# Reading a minibinder campaign against a bacterial glyoxalase-fold protein, one round at a time

The target is a bacterial protein from the glyoxalase/bleomycin resistance protein/dioxygenase family, and the sequence here may be just one domain of it.

Target sequence: MLAIPTGSEPRARDFYGGLLGLTEQVKPPNLARRGGLWFTLGDRELHLGIDPEFRPARKAHVAILVPSLAELRAKLEAGRVRVWTDEPLPGMDRFYAEDPFGNRLEFLQPLAVPDR

The binder is a 64-residue minibinder that lays its strands against the target.

Starting binder sequence: MEYGAVFEAEDPDRPSADFVEFRGLSLFLYNDREGRLRVVNHRSRAELLADPEVREVLRRAAAQ

The two are predicted to dock like this:
């Protein structure tokens, strides 16, 4: 789960639903009263929860598998989202980005496995 | 764009690990002691489960 500030659902929807293209899930009515958003992510869910004392985590972050880092990077840069790299991961390409609230995201693409 | 699994990189005091199938690869994702994401990939789950790195991470988790 990621934390987001009070009242930030429209901006979160624009980023995760719009720019990233994640499908938003409808929350059950009893959970909808608390705010926040749920998105489908592969066979999993990404939950964005309201935190009235929101502070981006220093160590914790979300990592997401992506079919094309090049395509995603182009979309993020066109949307003026900062992306950066760090030490390489064996067998993977990756980059980092921040969502609008300062949450760190890691995007990963597996390198093609050589012919067997 | 069809995204794969989400994985949370957390505090290294309690390692998280997960198995994911993505684009024809079998992946094992885990947090190292420093909270950094590590990934092991193979063409099959059988190869992944035989990987010494995967076996070591699973052995540590089972000993807790």
């Amino acid at each position: 789960m990621l934390a987001i500030p009070t009242g930030s659902e429209p901006r979160a929807r624009d980023f995760y639903g719009g720019l990233l293209g994640l499908t938003e899930q409808v929350k059950p009515p009893n959970l909808a009263r608390r705010g926040g958003l749920w998105f489908t992510l592969g066979d999993r869910e990404l939950h964005l929860g309201i935190d009235p004392e929101f502070r981006p985590a220093r160590k914790a972050h979300v990592a997401i598998l992506v079919p094309s880092l090049a395509e995603l990077r182009a979309k993020l840069e066109a949307g003026r989202v900062r992306v950066w790299t760090d030490e390489p991961l064996p067998g993977m390409d990756r980059f980092y980005a921040e969502d609008p609230f300062g949450n760190r995201l890691e995007f990963l693409q597996p390198l093609a496995v050589p012919d067997r | 764009m069809e995204y794969g699994a989400v994985f949370e990189a957390e505090d290294p005091d309690r390692p998280s690990a997960d198995f994911v199938e993505f684009r024809g690869l079998s992946l094992f994702l885990y947090n190292d002691r420093e909270g950094r994401l590590r990934v092991v990939n193979h063409r099959s789950r059988a190869e992944l489960l035989a990987d010494p790195e995967v076996r070591e991470v699973l052995r540590r988790a089972a000993a807790q």

The site is mostly target strands and the loops beside them. Much of it is greasy: Leu41, Ile64, Leu65, Val66, Met92 and Pro110, plus the tail around Leu111 to Val113. Polar and charged spots such as Asp43, Arg44 and His61 sit among those residues.

Nothing here was measured: the structures are predicted, and each better-or-worse call is computed from how the predicted interface scores. Each round changes the current lead, and a variant replaces it only if it ranks better.

## 1. E8M/L25F

Both mutations are on binder strands. Glu8's side chain hydrogen-bonds to the backbone of the target's Met1, and Leu25 packs against target residues Pro110 and Val113.

Relative to the starting design, E8M/L25F is predicted to strengthen the association with the target. It becomes the current lead.

Phe25 now covers target Pro110, Leu111, Ala112 and Val113. Met8 gives up the hydrogen bond and only grazes target His61, while binder Val6 loses its contact with Val62. The likely gain is the larger aromatic surface at 25 against a nonpolar patch, though the two changes aren't separated.

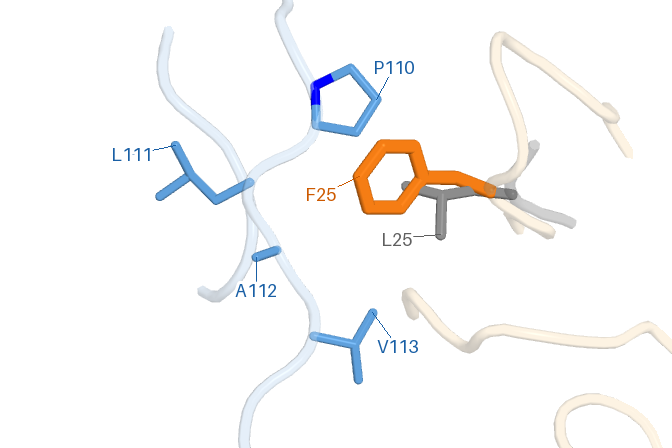
L25F in close-up, with the old side chain in gray, the new one in orange and target residues Pro110, Leu111, Ala112 and Val113 in blue. These views use one predicted model apiece and draw its polar contacts as dashes; only those that persist from model to model count as bonds in the text.

## 2. F22P/E47R

Phe22, on the binder's second strand, packs on target Leu65, Val66, Pro67 and Pro110. Glu47, on the helix, has only slight contact with target Arg116.

Entry note: the F22P/E47R variant is predicted to bind the target less tightly than the current lead, which stays in place.

Pro22 keeps only a light touch on Leu65, and binder Arg23 comes off Pro67. Arg47 sits near target Asp115, and binder Arg43 forms a salt bridge with that same residue. The new charge pairing apparently doesn't make up for losing a big aromatic side chain.

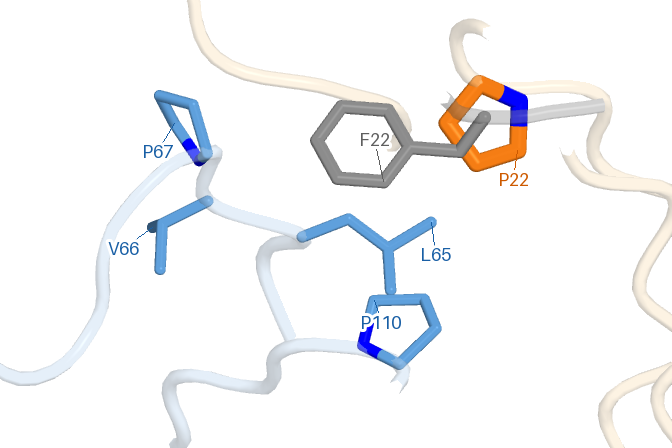
F22P in close-up, with target residues Leu65, Val66, Pro67 and Pro110.

## 3. F22L/L27Y

Phe22 is changed again, this time together with Leu27 on the third strand, which packs on target Leu65 and Pro110.

The model says F22L/L27Y weakens the interface with the target, and by a lot. The current lead stays.

The prediction doesn't settle on a reliable placement, so there are no new contacts to interpret. Leucine is nonpolar but lacks phenylalanine's aromatic ring, which may matter at 22. The tyrosine at 27 could be just as responsible.

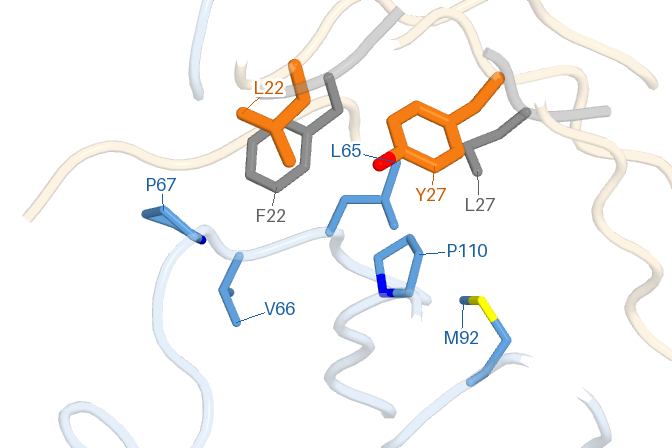
F22L and L27Y in close-up, with target residues Leu65, Val66, Pro67, Met92 and Pro110.

## 4. R38E/V39I

These neighbours are on the fourth binder strand. Arg38 lightly contacts target Leu89, and Val39 packs on target Met92.

So here's the deal with the R38E/V39I variant: it is predicted to bind the target much worse. The current lead is unchanged.

Again there is no trustworthy pose. V39I is a small change and R38E reverses a charge, but the contacts explain neither the size of the drop nor which mutation causes it.

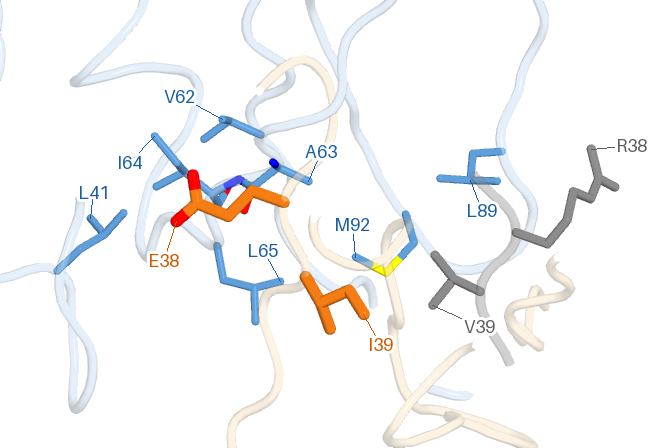
V39I and R38E, with the variant laid onto the earlier design's pose, near target residues Leu41, Val62, Ala63, Ile64, Leu65, Leu89 and Met92.

## 5. R23E/N41M

Arg23, in a binder loop, packs on target Pro67. Asn41, on the fourth strand, uses its side chain to hydrogen-bond to the backbone of target Gly91 and Leu111.

R23E/N41M on the binder: predicted binding is flat vs. the current lead, so the lead is kept.

Glu23 still packs on Pro67. Met41 swaps the hydrogen bonds for packing on target Met92 and Pro110. Around it, binder Leu27 trades Leu65 for Met92, and Phe25 loses Leu111 and Val113. The new nonpolar contacts and the lost ones may roughly cancel.

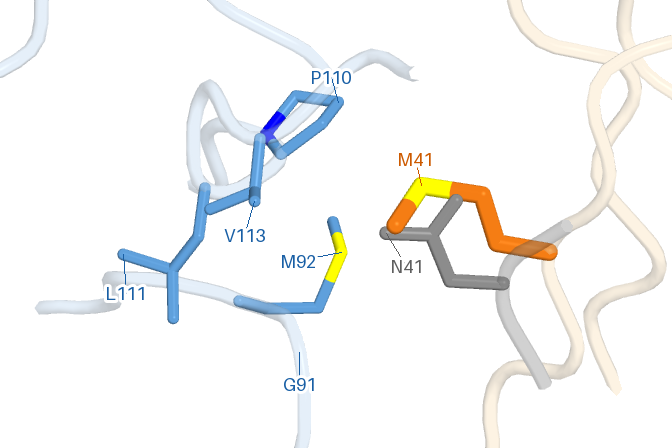
N41M in close-up, with target residues Gly91, Met92, Pro110, Leu111 and Val113.

## 6. M1I/Y3W

Both residues are in the binder's N-terminal loop. Met1 packs on target Pro67, Glu71 and Leu72. Tyr3 packs on target Leu20, Leu22, Leu41, Ile64 and Val66, its side chain hydrogen-bonds to the backbone of Leu20, and its own backbone pairs with that of Gly42.

Relative to the current lead, M1I/Y3W is predicted to weaken the association with the target. It isn't carried forward.

Trp3 keeps all five packing partners and adds Leu72, but both hydrogen bonds are gone. Ile1 keeps only Pro67. Tryptophan is aromatic but has no hydroxyl, so lost polar contact is a plausible cost, alongside the reduced contact at position 1.

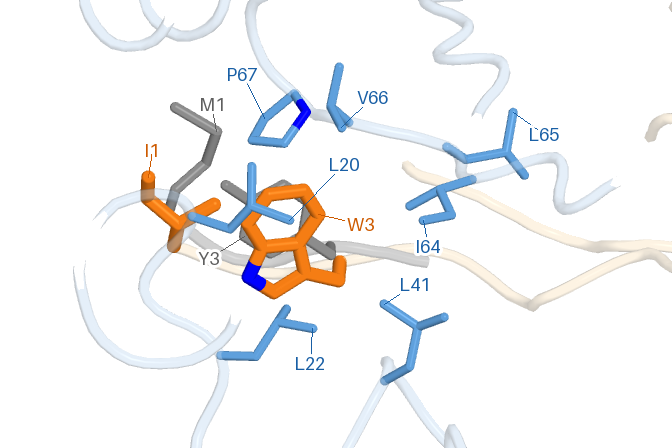
Y3W and M1I in close-up, with target residues Leu20, Leu22, Leu41, Ile64, Leu65, Val66 and Pro67.

## 7. D18Y/F22L

Asp18, on the second strand, forms a salt bridge with target Arg44. Phe22 still holds its four-residue patch of Leu65, Val66, Pro67 and Pro110.

Entry note: the D18Y/F22L variant is predicted to bind the target far less tightly than the current lead, which remains.

No dependable pose comes back. Tyrosine can't supply aspartate's negative charge opposite Arg44, which may hurt. F22L has now been in two large drops, each time with a partner, so its own share is still unproven.

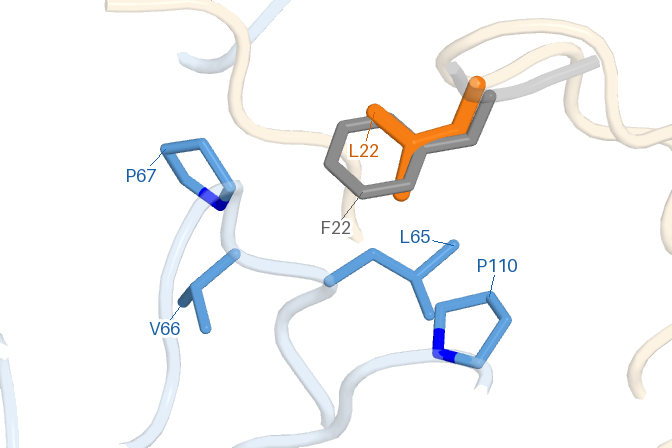
F22L in close-up, with target residues Leu65, Val66, Pro67 and Pro110.

## 8. D18E/F25E

Asp18 is bridged to target Arg44, and Phe25 packs on target Pro110, Leu111, Ala112 and Val113.

The model says D18E/F25E weakens the interface with the target. The current lead holds.

Glu18 keeps the salt bridge, while Glu25 makes only slight contact with Ala112 and Val113. That points toward position 25, where a charged side chain suits a nonpolar patch poorly, but the pair was not split.

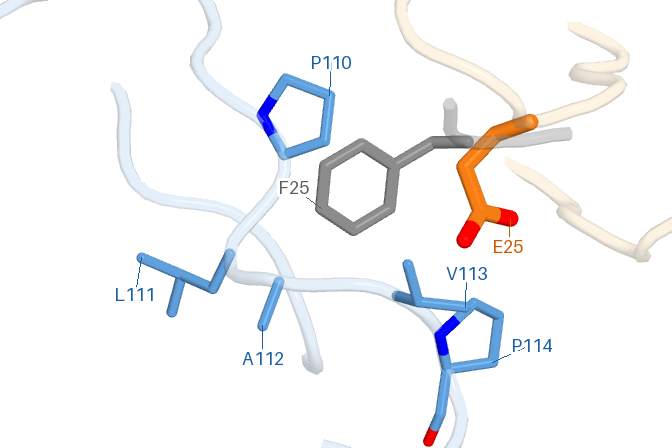
F25E in close-up, with target residues Pro110, Leu111, Ala112, Val113 and Pro114.

## 9. A9V/E34R

Ala9 is at the end of the first binder strand and Glu34 is in a loop. In the current lead, neither has a steady contact with the target.

So here's the deal with the A9V/E34R variant: it is predicted to bind the target better, and it becomes the current lead.

Val9 packs on target His61 and pairs with it backbone to backbone. Arg34 still touches nothing steadily, while binder Arg43 picks up a salt bridge with target Asp115. Valine's larger nonpolar side chain offers more to pack with than alanine's, which may be part of the gain.

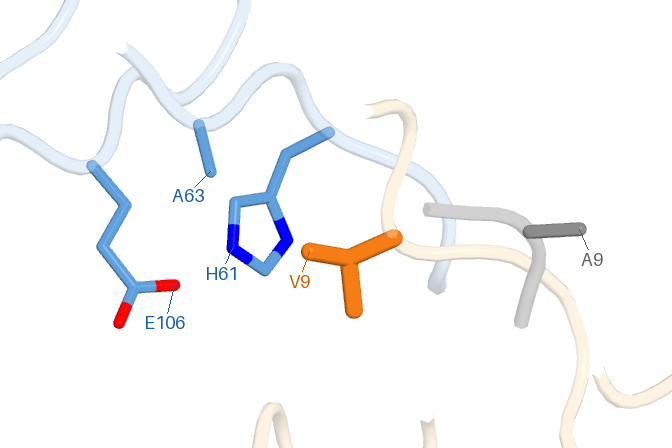
A9V in close-up, with the old binder laid onto the new pose, near target residues His61, Ala63 and Glu106.

## 10. E2A/R23H

Both residues are in loops near target Pro67: Glu2 brushes it and Arg23 packs on it.

E2A/R23H on the binder: predicted binding is flat vs. the current lead, which is retained.

Ala2 still brushes Pro67 and His23 still packs on it. Elsewhere, binder Asn41 loses its hydrogen bond to Gly91, and Arg43 loses its salt bridge with Asp115. Keeping the Pro67 contacts fits a flat result, and the two lost polar contacts may count for little.

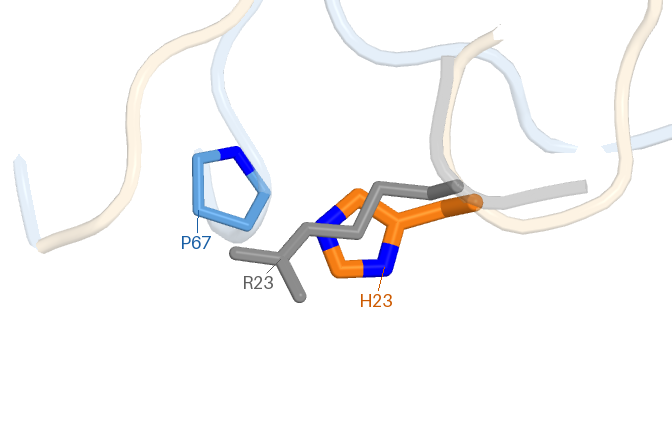
R23H in close-up, with target residue Pro67.

## 11. A5K/N41V

Ala5, on the first strand, packs on target Arg44. Asn41's side chain hydrogen-bonds to the backbone of target Gly91.

Relative to the current lead, A5K/N41V is predicted to strengthen the association with the target. It takes over as the lead.

Lys5 forms a salt bridge with target Asp43 and pairs through its backbone with Leu65, despite sitting near the like-charged Arg44. Val41 packs on Gly91, Met92 and Val113. Three contacts disappear: Tyr3 with Gly42, Asp18 with Arg44, and Arg43 with Asp115. The likely benefit is a positive charge meeting Asp43 plus a nonpolar side chain at 41, in unknown proportions.

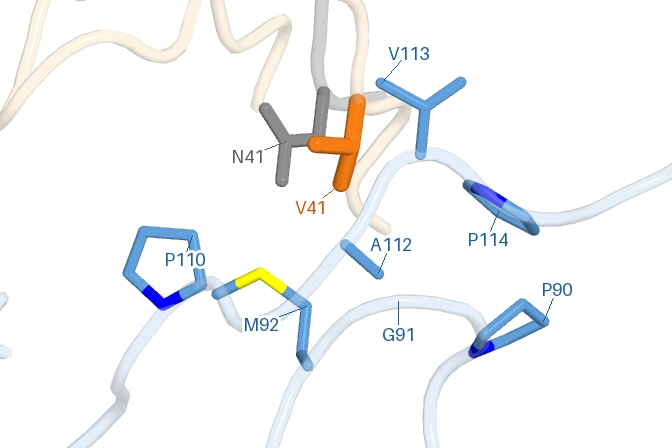
N41V in close-up, with target residues Pro90, Gly91, Met92, Pro110, Ala112, Val113 and Pro114.

## 12. F22Y/F25Q

This pair changes both aromatics. Phe22 packs on target Leu65, Val66, Pro67 and Pro110, and Phe25 on Pro110, Leu111 and Ala112.

Entry note: the F22Y/F25Q variant is predicted to bind the target far less tightly than the current lead, so the lead stays.

Tyr22 keeps all its packing except Pro67 and adds a side-chain hydrogen bond to the backbone of Val66. Gln25 hydrogen-bonds to the backbone of Leu111 but loses the packing. Met8 gains His61, Lys5 loses its backbone pairing with Leu65, and Val41 loses Met92. A polar side chain on the greasy patch at 25 is the likelier problem.

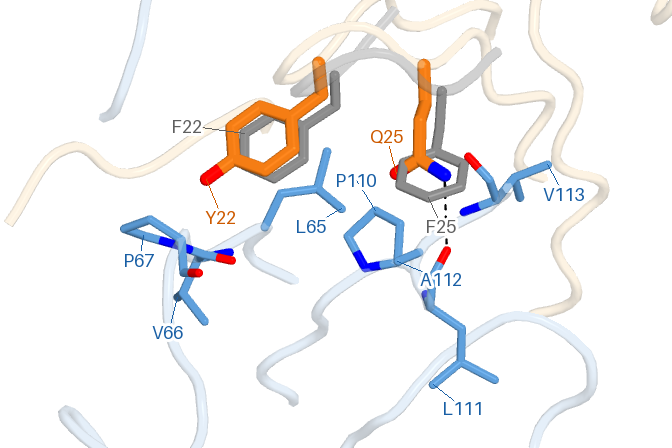
F22Y and F25Q in close-up, with target residues Leu65, Val66, Pro67, Pro110, Leu111, Ala112 and Val113.

## 13. E10D/L27I

Glu10, in a binder loop, lightly touches target Ala60. Leu27 packs on target Leu65 and Pro110.

The model says E10D/L27I strengthens the interface with the target. It is the new current lead.

Asp10 packs on target Lys59, and Ile27 keeps both partners and adds Met92. Phe25 regains Val113, and Leu37 and Val39 both reach Leu89, while Val41 gives up Met92 and Val113. Opposite charges at 10 and extra nonpolar contact at 27 both fit the gain.

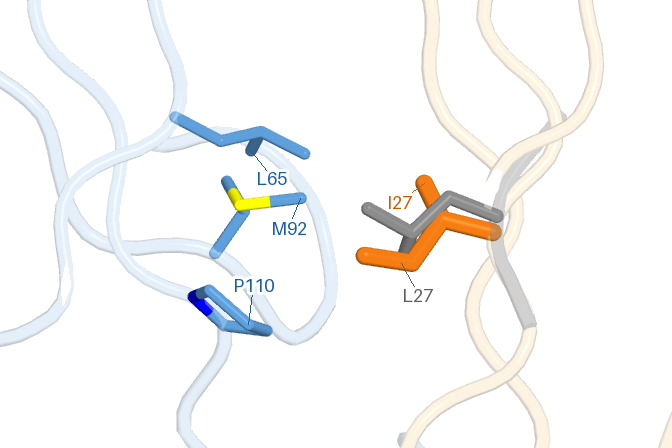
L27I in close-up, with target residues Leu65, Met92 and Pro110.

## 14. G4A/M8E

Both are on the first strand. Gly4 pairs backbone to backbone with target Leu65, and Met8 packs on target Val62.

So here's the deal with the G4A/M8E variant: it is predicted to bind the target much worse. The current lead stands.

Ala4 keeps the pairing and also packs on Leu65. Glu8 hydrogen-bonds to the backbone of the target's Met1, as in the starting design. Tyr3 pairs with Gly42 and Asp18 with Arg44 again, but binder Met1 loses Val66 and Leu72, and Lys5 loses its salt bridge with Asp43. These losses fit the direction, but they don't clearly explain so large a drop.

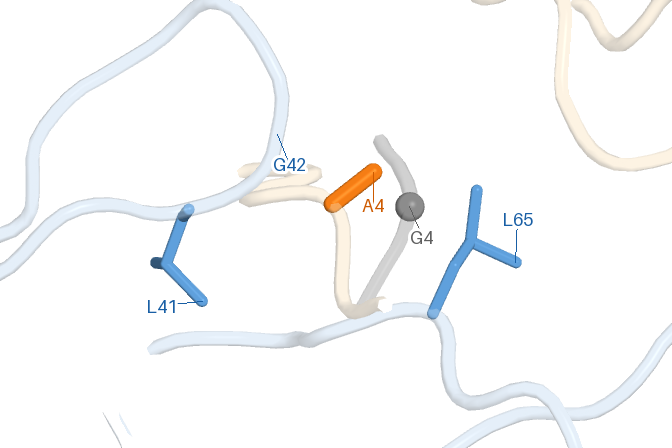
G4A in close-up, with target residues Leu41, Gly42 and Leu65.

## 15. Y3Q/M8E

Tyr3 packs on target Leu20, Leu22, Leu41, Ile64 and Val66 and hydrogen-bonds to the backbone of Leu20. Met8 packs on Val62.

Y3Q/M8E on the binder: predicted binding is far down vs. the current lead, which is kept.

Gln3 packs only on Leu41. Glu8 again bonds to the target's Met1 backbone, and Asp18 regains Arg44. Binder Met1 loses Glu71 and Leu72, and Val6 loses its backbone hydrogen bond to Asp43. Replacing an aromatic ring with a polar chain in a nonpolar pocket probably costs a good deal, but M8E is a confounder here too.

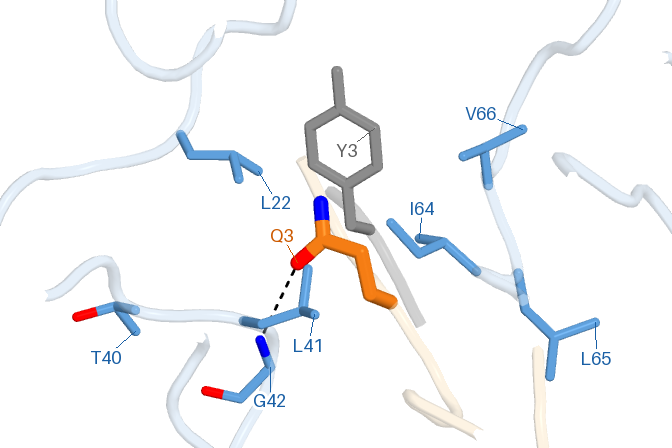
Y3Q in close-up, with target residues Leu22, Thr40, Leu41, Gly42, Ile64, Leu65 and Val66.

## 16. M1S/F7Y

Met1 packs on target Val66, Pro67, Glu71 and Leu72. Phe7, on the first strand, pairs backbone to backbone with target Ala63.

Relative to the current lead, M1S/F7Y is predicted to weaken the association with the target. The lead doesn't change.

Ser1 has no steady contact, while Tyr7 keeps its pairing. Tyr3 gains Gly42 and Pro67 but stops packing on Leu20, and Lys5 loses both its contacts with Leu65. Serine is small and polar, so lost nonpolar contact at position 1 is the likely cause.

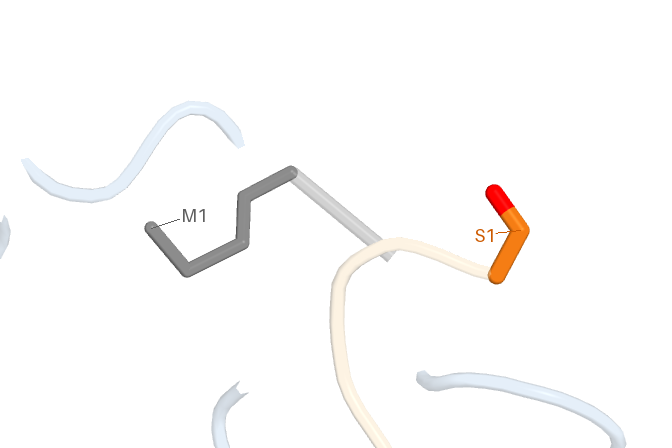
M1S in close-up, with the old binder laid onto the new pose and no target residue close enough to be drawn.

## 17. Y3F/F7V

Tyr3 has its five packing partners and the side-chain hydrogen bond to Leu20's backbone. Phe7 has its backbone pairing with Ala63.

Entry note: the Y3F/F7V variant is predicted to bind the target far less tightly than the current lead, which is kept.

Phe3 still packs on Leu22, Leu41, Ile64 and Val66 and pairs with Gly42, but both contacts with Leu20 are gone. Val7 keeps its pairing. Lys5 swaps its Asp43 salt bridge and Leu65 packing for Arg44, and binder Met1 loses Val66. Phenylalanine lacks tyrosine's hydroxyl, which may explain part of the drop; F7V may account for the rest.

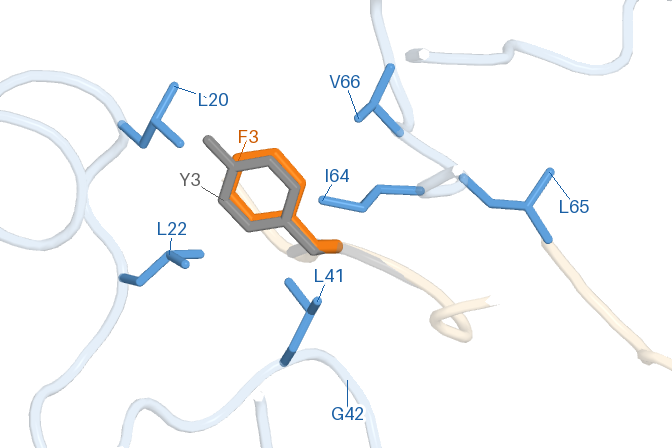
Y3F in close-up, with target residues Leu20, Leu22, Leu41, Gly42, Ile64, Leu65 and Val66.

## Where the design ends up

The best design overall is the round 13 lead, which carries E8M/L25F, A9V/E34R, A5K/N41V and E10D/L27I. It is predicted to be far better than the starting design.

Final binder sequence: MEYGKVFMVDDPDRPSADFVEFRGFSIFLYNDRRGRLRVVVHRSRAELLADPEVREVLRRAAAQ

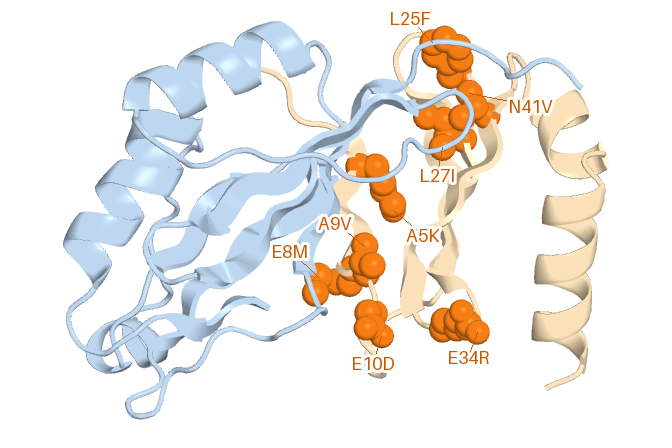
The whole final complex, with the target in pale blue, the binder in pale orange and the side chains that differ from the start as orange spheres.

## What this target wants from a binder

The predictions favor large aromatics over the greasy patches. Position 22 looks best as phenylalanine: proline, leucine and tyrosine all came in losing pairs. Position 25 also favors phenylalanine, with glutamate and glutamine both in losing variants. Position 3 favors tyrosine, which combines a ring with a hydroxyl; tryptophan, phenylalanine and glutamine all ranked lower, though never tested alone.

Around those, nonpolar side chains do well: methionine at 1, valine at 9 and 41, and isoleucine at 27. Methionine at 8 also looks worth keeping, since M8E appears in two large drops, but its partners changed too.

For charge, the predictions favor lysine at 5, facing Asp43, and aspartate at 10, near Lys59. The salt bridge from Asp18 to Arg44 looks dispensable, since it is absent from the best design. Position 23 seems tolerant: glutamate and histidine both came in flat pairs.

What to avoid is mainly polar or charged side chains on the Pro110 to Val113 patch, and shrinking the contacts at 1, 3 or 22. Positions 38 and 39 are best left alone until someone tests them separately.